# Redesigning a minibinder against a bacterial RidA family protein

The surface covered by the binder is mostly loop: a proline-rich stretch, a histidine and phenylalanine pair, and a short segment near the C-terminus, with a helix alongside. It belongs to a bacterial RidA family protein, and the 69-residue minibinder meets it mainly through its third and fourth helices. All structures and binding effects here are computed predictions, not measurements.

Target: MKSNRRKFLTKSSVVAAAVALPAAANAQTAAGSKPVKRVHWPGGKAPEKPPLFSGIVTFNNMVFIAGIGAHFKGDIKAHTTHVLDEIEKRLVSVGSSMDKVLKVNVYLNDLKDYAAMNEAYRGRFGGQPPVRTTIAAAGGIPGDSLVEIDCIAAL

Starting binder: MTEAEREYERNLAELSPEDREALLAAYREAGATGDVAAYTKAHDLNFALSQQYGFDYDIMVTGMLKRFR

The predicted pose of the binder on its target:
Amino acid sequence: MKSNRRKFLTKSSVVAAAVALPAAANAQTAAGSKPVKRVHWPGGKAPEKPPLFSGIVTFNNMVFIAGIGAHFKGDIKAHTTHVLDEIEKRLVSVGSSMDKVLKVNVYLNDLKDYAAMNEAYRGRFGGQPPVRTTIAAAGGIPGDSLVEIDCIAAL
Amino acid sequence: MTEAEREYERNLAELSPEDREALLAAYREAGATGDVAAYTKAHDLNFALSQQYGFDYDIMVTGMLKRFR
Repeated sequence: MKSNRRKFLTKSSVVAAAVALPAAANAQTAAGSKPVKRVHWPGGKAPEKPPLFSGIVTFNNMVFIAGIGAHFKGDIKAHTTHVLDEIEKRLVSVGSSMDKVLKVNVYLNDLKDYAAMNEAYRGRFGGQPPVRTTIAAAGGIPGDSLVEIDCIAAL
Repeated sequence: MTEAEREYERNLAELSPEDREALLAAYREAGATGDVAAYTKAHDLNFALSQQYGFDYDIMVTGMLKRFR
């Protein structure tokens, strides 16, 4: 191993290259002194006026996905499948994945759908599923959706 | 007419003619075909426009679904 000390002596050049190669990003991943909140806007550009809420937010290595509903005619299994598919697309869009989800909230229009929702839900998050809360929302879910799901994930 | 329905109509009127036409056309197609992909496209456009104009997206979704049953 001493025969390869030039690699370590040139570490300053490699370290300098690595430092120059998004050194700010590397400093941020090392739990830098300033946490970074980022909103991921539709179309990639912030609107001129503040919107009511954001769809996707990242904070350092955490991802927050706003509640997703299913706004079409369908049964609870079709709605649950659609909502989870749309959550997956959003996670992938920021470099996450379904198996990196930490927490899920499920909001049902009616608790009678709990068992059927679980049938479509089971397995969607892989072998180490997230923690979960499930409730039926008083007064229903906006847009006549049978289910709405939000999540928090790791990157 | 509920307050949510009045808000929907005010928002619809506030859209530029171009944005309003695009949004209505997307939901008309979704309603006519029933395709989940068409609904997804319409909802994505609605969300983007609601972000741009400062609308409540869920008010807009509810109004559009009612209009194109």

## 1. A48S and L65M

Binder Ala48 grazes target Pro42, and binder Leu65 packs against target His71 and Gly143. The binder bearing both replacements is predicted to underperform the starting design, which stays. Ser48 still grazes Pro42, while Met65 keeps His71 and trades Gly143 for Asp144. Flexible methionine may fit less snugly, or serine may weaken the helix.

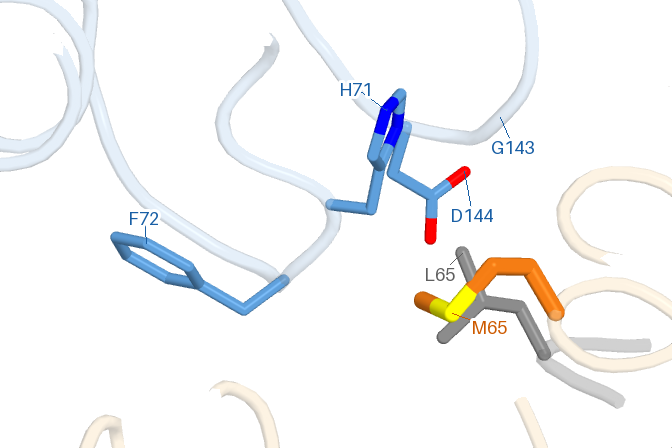
L65M by target His71, Phe72, Gly143 and Asp144, with the old side chain gray, the new one orange and target residues blue. The close-ups each come from a single predicted structure, whose polar contacts are dashed; the description keeps to bonds found in a majority of the models.

## 2. V61E

Binder Val61 rests on target His71. For the V61E variant, predicted binding deteriorates sharply, and it is dropped. No reliable bound arrangement emerges. A carboxylate is costly to remove from water and probably suits this packing site poorly.

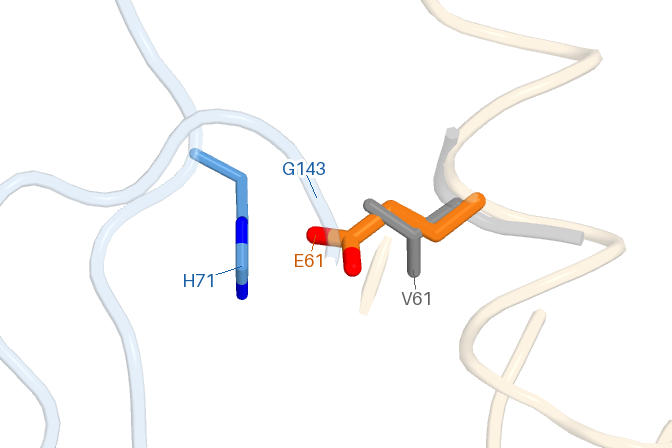
V61E by target His71 and Gly143.

## 3. G54A and L65V

Binder Gly54, in a loop, brushes target Pro50 and Pro51; Leu65 lies against His71 and Gly143. The predicted outcome is a gain of affinity, making this the best design so far. Ala54 packs on target Lys49, Val65 meets His71 and Asp144, and binder His43 gains a hydrogen bond to the target's Ala70 backbone. Compact valine may let helix 4 settle better, but either replacement could be responsible.

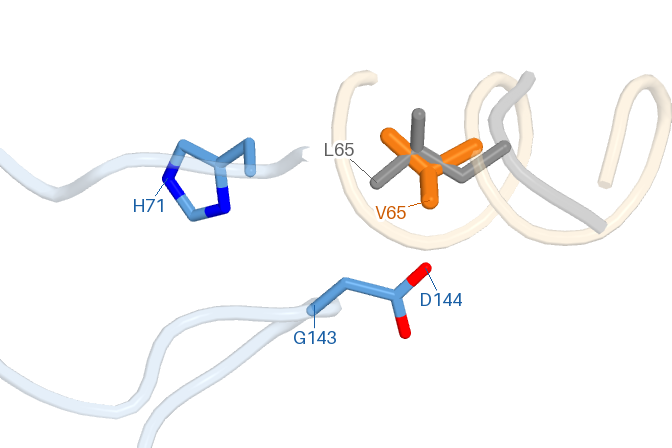
L65V by target His71, Gly143 and Asp144.

## 4. F47D

Binder Phe47, on helix 3, sits against target Pro42, Phe53 and Gly55. The binder bearing F47D is expected to fall far behind the best design so far and is discarded. It has no dependable modelled placement, plausibly because a small charged group replaces a broad ring on a nonpolar patch.

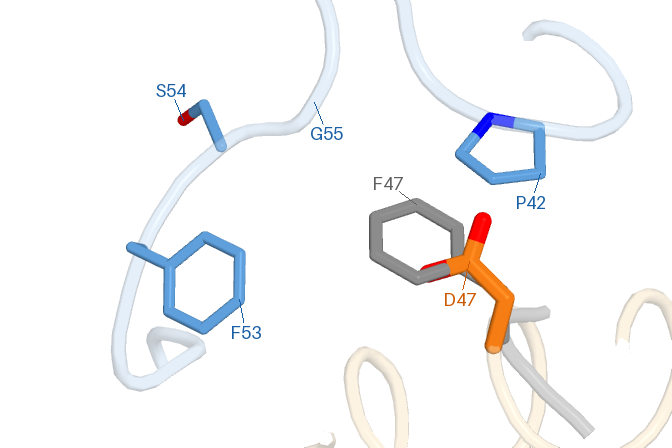
F47D by target Pro42, Phe53, Ser54 and Gly55.

## 5. H43N

Binder His43 packs on target His71 and hydrogen-bonds to the backbone of Ala70 and His71. For the H43N variant, computed binding improves, and the replacement is kept. Asn43 retains the packing but neither hydrogen bond, so the contacts do not explain the gain. A smaller side chain may simply fit more easily.

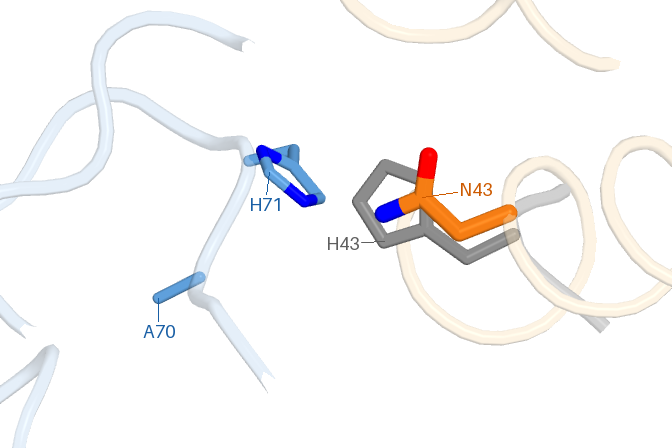
H43N by target Ala70 and His71.

## 6. T62R

Binder Thr62 hydrogen-bonds to the backbone of target Gly143. The prediction for T62R is a loss of affinity, so threonine stays. Arg62 lies against target Pro142 without that bond. Threonine's short reach probably places its hydroxyl where a long arginine cannot easily substitute.

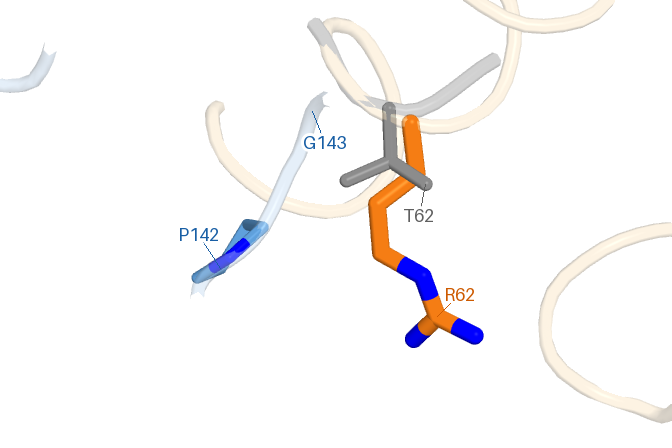
T62R by target Pro142 and Gly143.

## 7. D56E

Binder Asp56, in the loop before helix 4, touches target Leu52. The binder bearing D56E is predicted to do much worse than the best design so far and is set aside. Glu56 also touches Leu52, leaving the loss unexplained by contacts. Aspartate often caps the start of a helix, a job the longer glutamate might do less well.

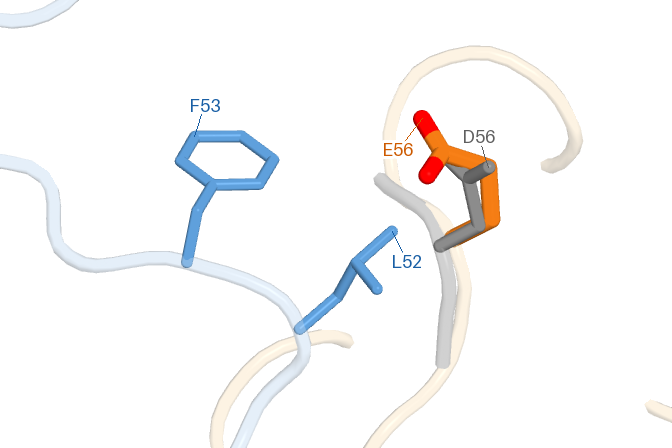
D56E by target Leu52 and Phe53.

## 8. G31S, N43D and M64L

Binder Asn43 packs on target His71; Gly31 in helix 2 and Met64 in helix 4 have no lasting target contact. For this variant, modelled binding improves, and all three replacements carry forward. Asp43 stays on His71, which binder Tyr39 now also touches, while Ser31 and Leu64 remain off the interface. Aspartate may complement the histidine, or the other two may steady the fold; their effects cannot be separated.

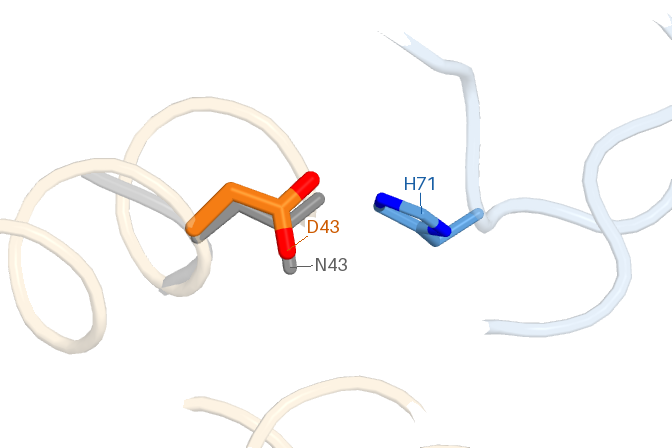
N43D by target His71.

## 9. F47Y

The ring of binder Phe47 covers target Pro42, Phe53 and Gly55. The predicted outcome for F47Y is a large loss of affinity, and phenylalanine remains. Tyr47 keeps Pro42 and hydrogen-bonds to the Gly55 backbone but leaves Phe53, and binder Val36 loses a contact with target His82. Accommodating the hydroxyl seems to displace the ring and shift the helix.

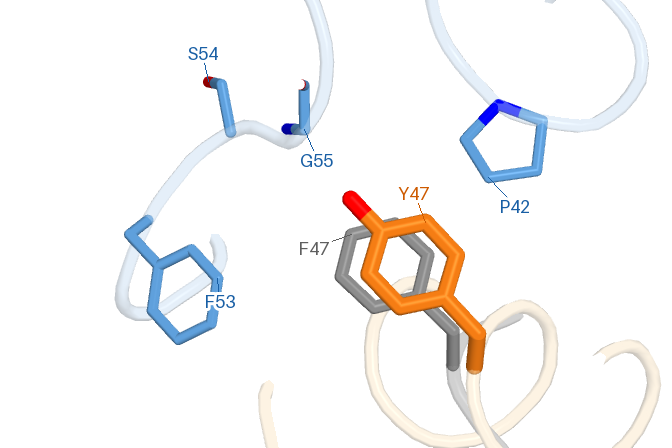
F47Y by target Pro42, Phe53, Ser54 and Gly55.

## 10. F47G

This trial removes the binder side chain lying on target Pro42, Phe53 and Gly55. The binder bearing F47G is computed to trail the best design so far by a wide margin and is not kept. Gly47 makes no stable contact, and Val36 leaves His82. Binder Gln51 gains target Pro47 but loses Pro51 and its hydrogen bond to the Phe53 backbone. The ring apparently holds its neighbours in position too.

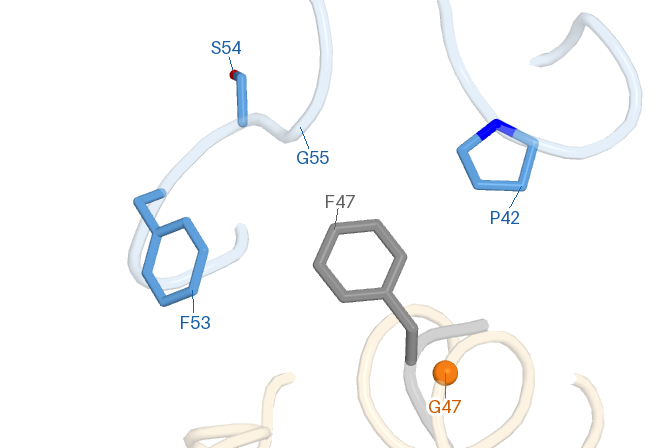
F47G by target Pro42, Phe53, Ser54 and Gly55.

## 11. A54G

Binder Ala54 touches target Lys49. For the A54G reversion, predicted binding is essentially unchanged, and alanine stays. Gly54 again skims Pro50 and Pro51. The methyl group seems to add little, suggesting that L65V supplied the gain in trial 3, although the surrounding sequence has since changed.

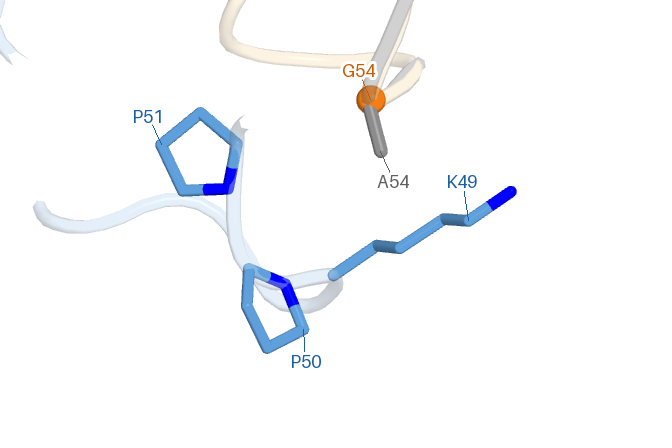
A54G by target Lys49, Pro50 and Pro51.

## 12. Y39E, Q52V and D58V

Binder Tyr39 packs on target His71 and Phe72, Gln52 grazes target Pro47, and Asp58 meets Pro142. The computed outcome is a large loss of affinity, and none is retained. With no credible bound structure, the cause is uncertain. A new charge by Phe72 could hurt, as could two valines, which favor helices only weakly.

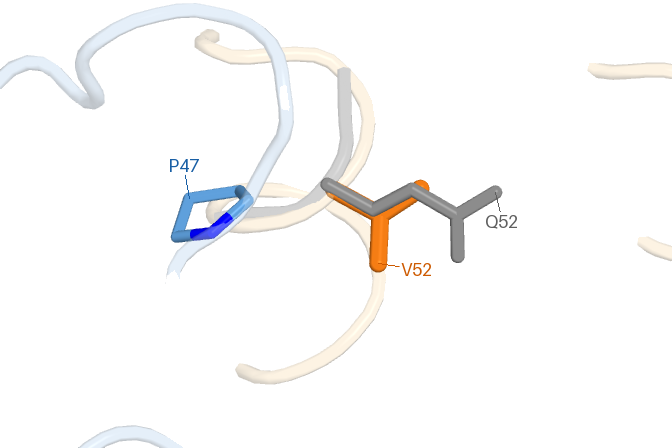
Q52V by target Pro47, with the variant laid onto the earlier design's pose.

## 13. A48Q, D58E and V61L

Binder Ala48 brushes target Pro42, Asp58 rests on Pro142, and Val61 on His71. The binder bearing these replacements is expected to underperform the best design so far and is dropped. Gln48 still only brushes Pro42, and Glu58 approaches the like-charged target Glu148. Leu61 reaches His71, Pro142 and Gly143, but Thr62 loses its hydrogen bond and Val65 leaves His71. Repulsion and crowding may both contribute.

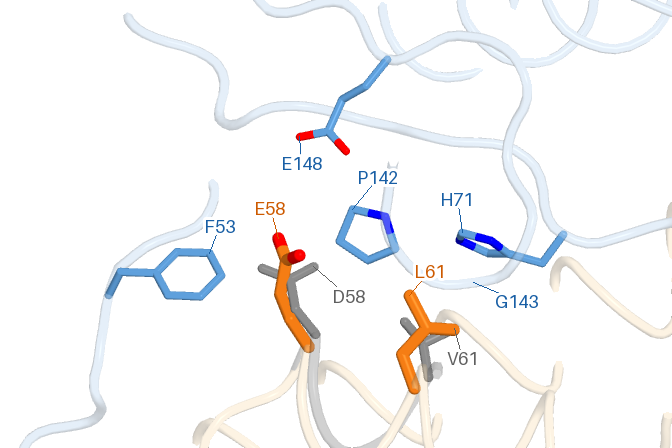
V61L and D58E by target Phe53, His71, Pro142, Gly143 and Glu148.

## 14. A48R, A54I and V65T

Binder Ala48 skims target Pro42, Ala54 touches Lys49, and Val65 now meets His71, Gly143 and Asp144. For this variant, predicted binding deteriorates, so it goes no further. Arg48 adds no contact, Ile54 adds Pro51, Thr65 loses Asp144, and binder Asp43 gains a hydrogen bond to His71. Polar threonine may pack less well than valine, though no single replacement is isolated.

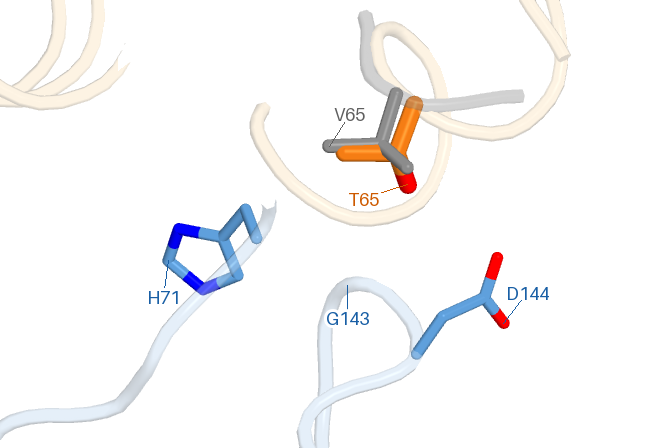
V65T by target His71, Gly143 and Asp144.

## 15. D43N, F47Q and V61E

Binder Asp43 and Val61 both touch target His71, while Phe47 covers Pro42, Phe53 and Gly55. The predicted outcome is a steep loss of affinity, and the variant is discarded. The model cannot place it with confidence. Asn43 served in an earlier design, so polar groups at the two nonpolar positions are the likelier cause.

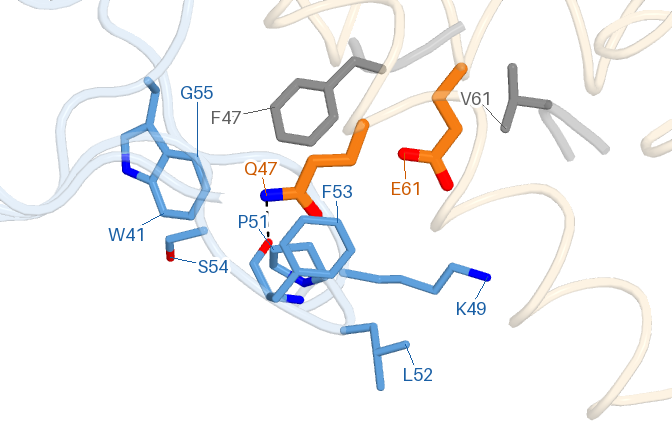
F47Q and V61E by target Trp41, Lys49, Pro51, Leu52, Phe53, Ser54 and Gly55.

## 16. Y39M

Binder Tyr39 lies against target His71 and Phe72. The binder bearing Y39M is predicted to perform like the best design so far, which keeps its tyrosine. Met39 preserves both contacts, suggesting that an aromatic ring is unnecessary here.

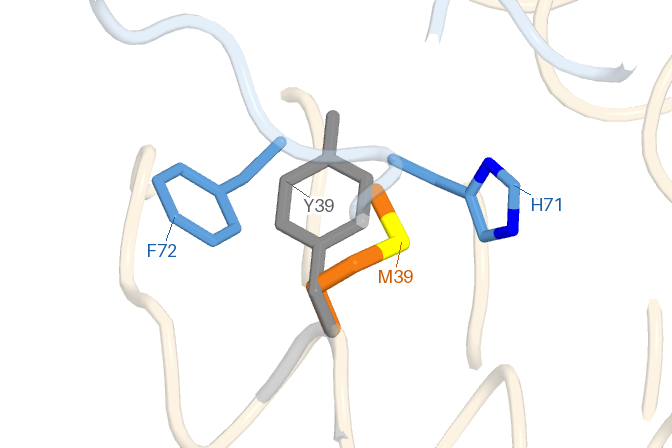
Y39M by target His71 and Phe72.

## 17. D56E

Binder Asp56 still touches target Leu52, now in the design from trial 8. For this D56E variant, computed binding deteriorates, less severely than in trial 7, and aspartate stays. Glu56 keeps Leu52, and Asp43 gains a hydrogen bond to His71. The contacts again offer no explanation, which leaves loop geometry as a possibility.

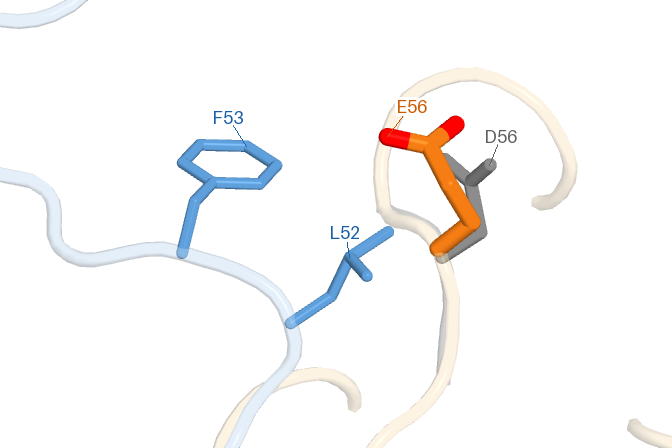
D56E by target Leu52 and Phe53.

## 18. Y39N

Binder Tyr39 spans target His71 and Phe72. The prediction for Y39N is no real change in affinity, and it is not adopted. Asn39 keeps both contacts and hydrogen-bonds to the His71 backbone. Asp43 also bonds to His71, while Val65 loses touch with it. The gains and the loss may roughly cancel.

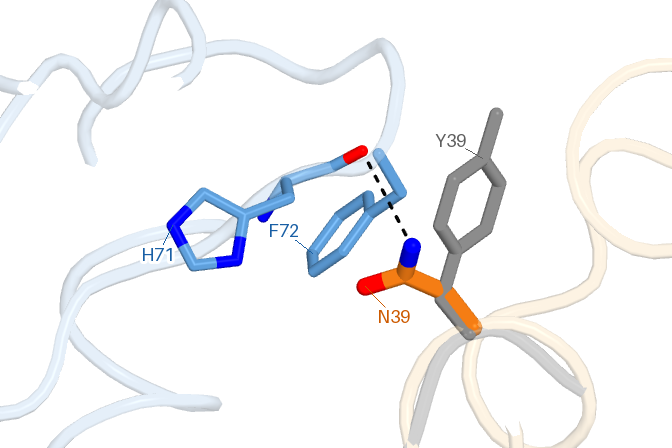
Y39N by target His71 and Phe72.

## 19. F47V and A48R

Binder Phe47 packs on target Pro42, Phe53 and Gly55, and Ala48 grazes Pro42. The binder bearing both replacements is predicted to fall well short of the best design so far and is dropped. Val47 only skims Pro42, and Arg48 has no lasting contact. Binder Gln51 gains target Trp41 and Pro47 but loses its Phe53 hydrogen bond; Val36 leaves His82 and Val65 leaves His71. Valine is probably too small, though arginine may contribute.

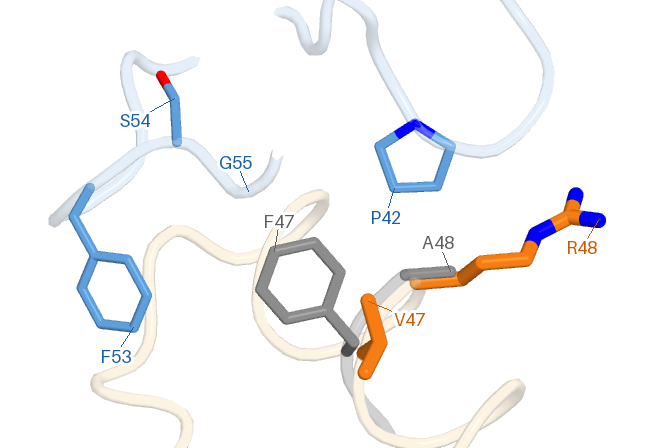
F47V and A48R by target Pro42, Phe53, Ser54 and Gly55.

## The best design

The overall best is the design from trial 8, carrying G31S, H43D, G54A, M64L and L65V. Its interface is confidently modelled, and it is predicted to bind far better than the starting binder.

Final binder: MTEAEREYERNLAELSPEDREALLAAYREASATGDVAAYTKADDLNFALSQQYAFDYDIMVTGLVKRFR

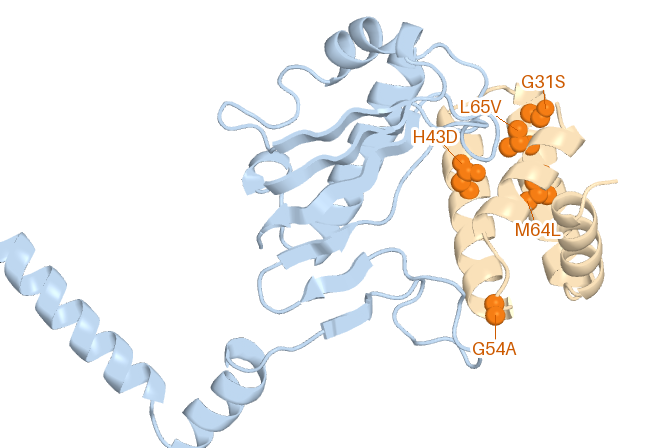
The final complex, with the target pale blue, the binder pale orange and side chains that differ from the start as orange spheres.

## What this target wants

The predictions favor phenylalanine at binder position 47, over target Pro42, Phe53 and Gly55. Every variant replacing it loses heavily, even with tyrosine.

Around target His71, they favor compact side chains: aspartate or asparagine over histidine at binder position 43, and valine at 61 and 65. They also favor Thr62 for its bond to the target's Gly143 backbone, and aspartate over glutamate at 56. Position 39 accepts tyrosine, methionine or asparagine, and 54 accepts alanine or glycine.

Several other modelled contacts go untested by replacement. Binder Val36 packs on target Phe72 and His82, Tyr57 packs on Phe53, and Gln51 bonds to the Phe53 backbone. Binder Arg69 forms a salt bridge with target Asp144, and Asp44 forms one with Arg90 despite lying near Glu86.

The predictions argue against charge at binder positions 47 and 61 and, more tentatively, against lengthening Asp58 toward target Glu148. An added hydrogen bond is no guarantee of better predicted binding, especially when it disturbs the packing around it.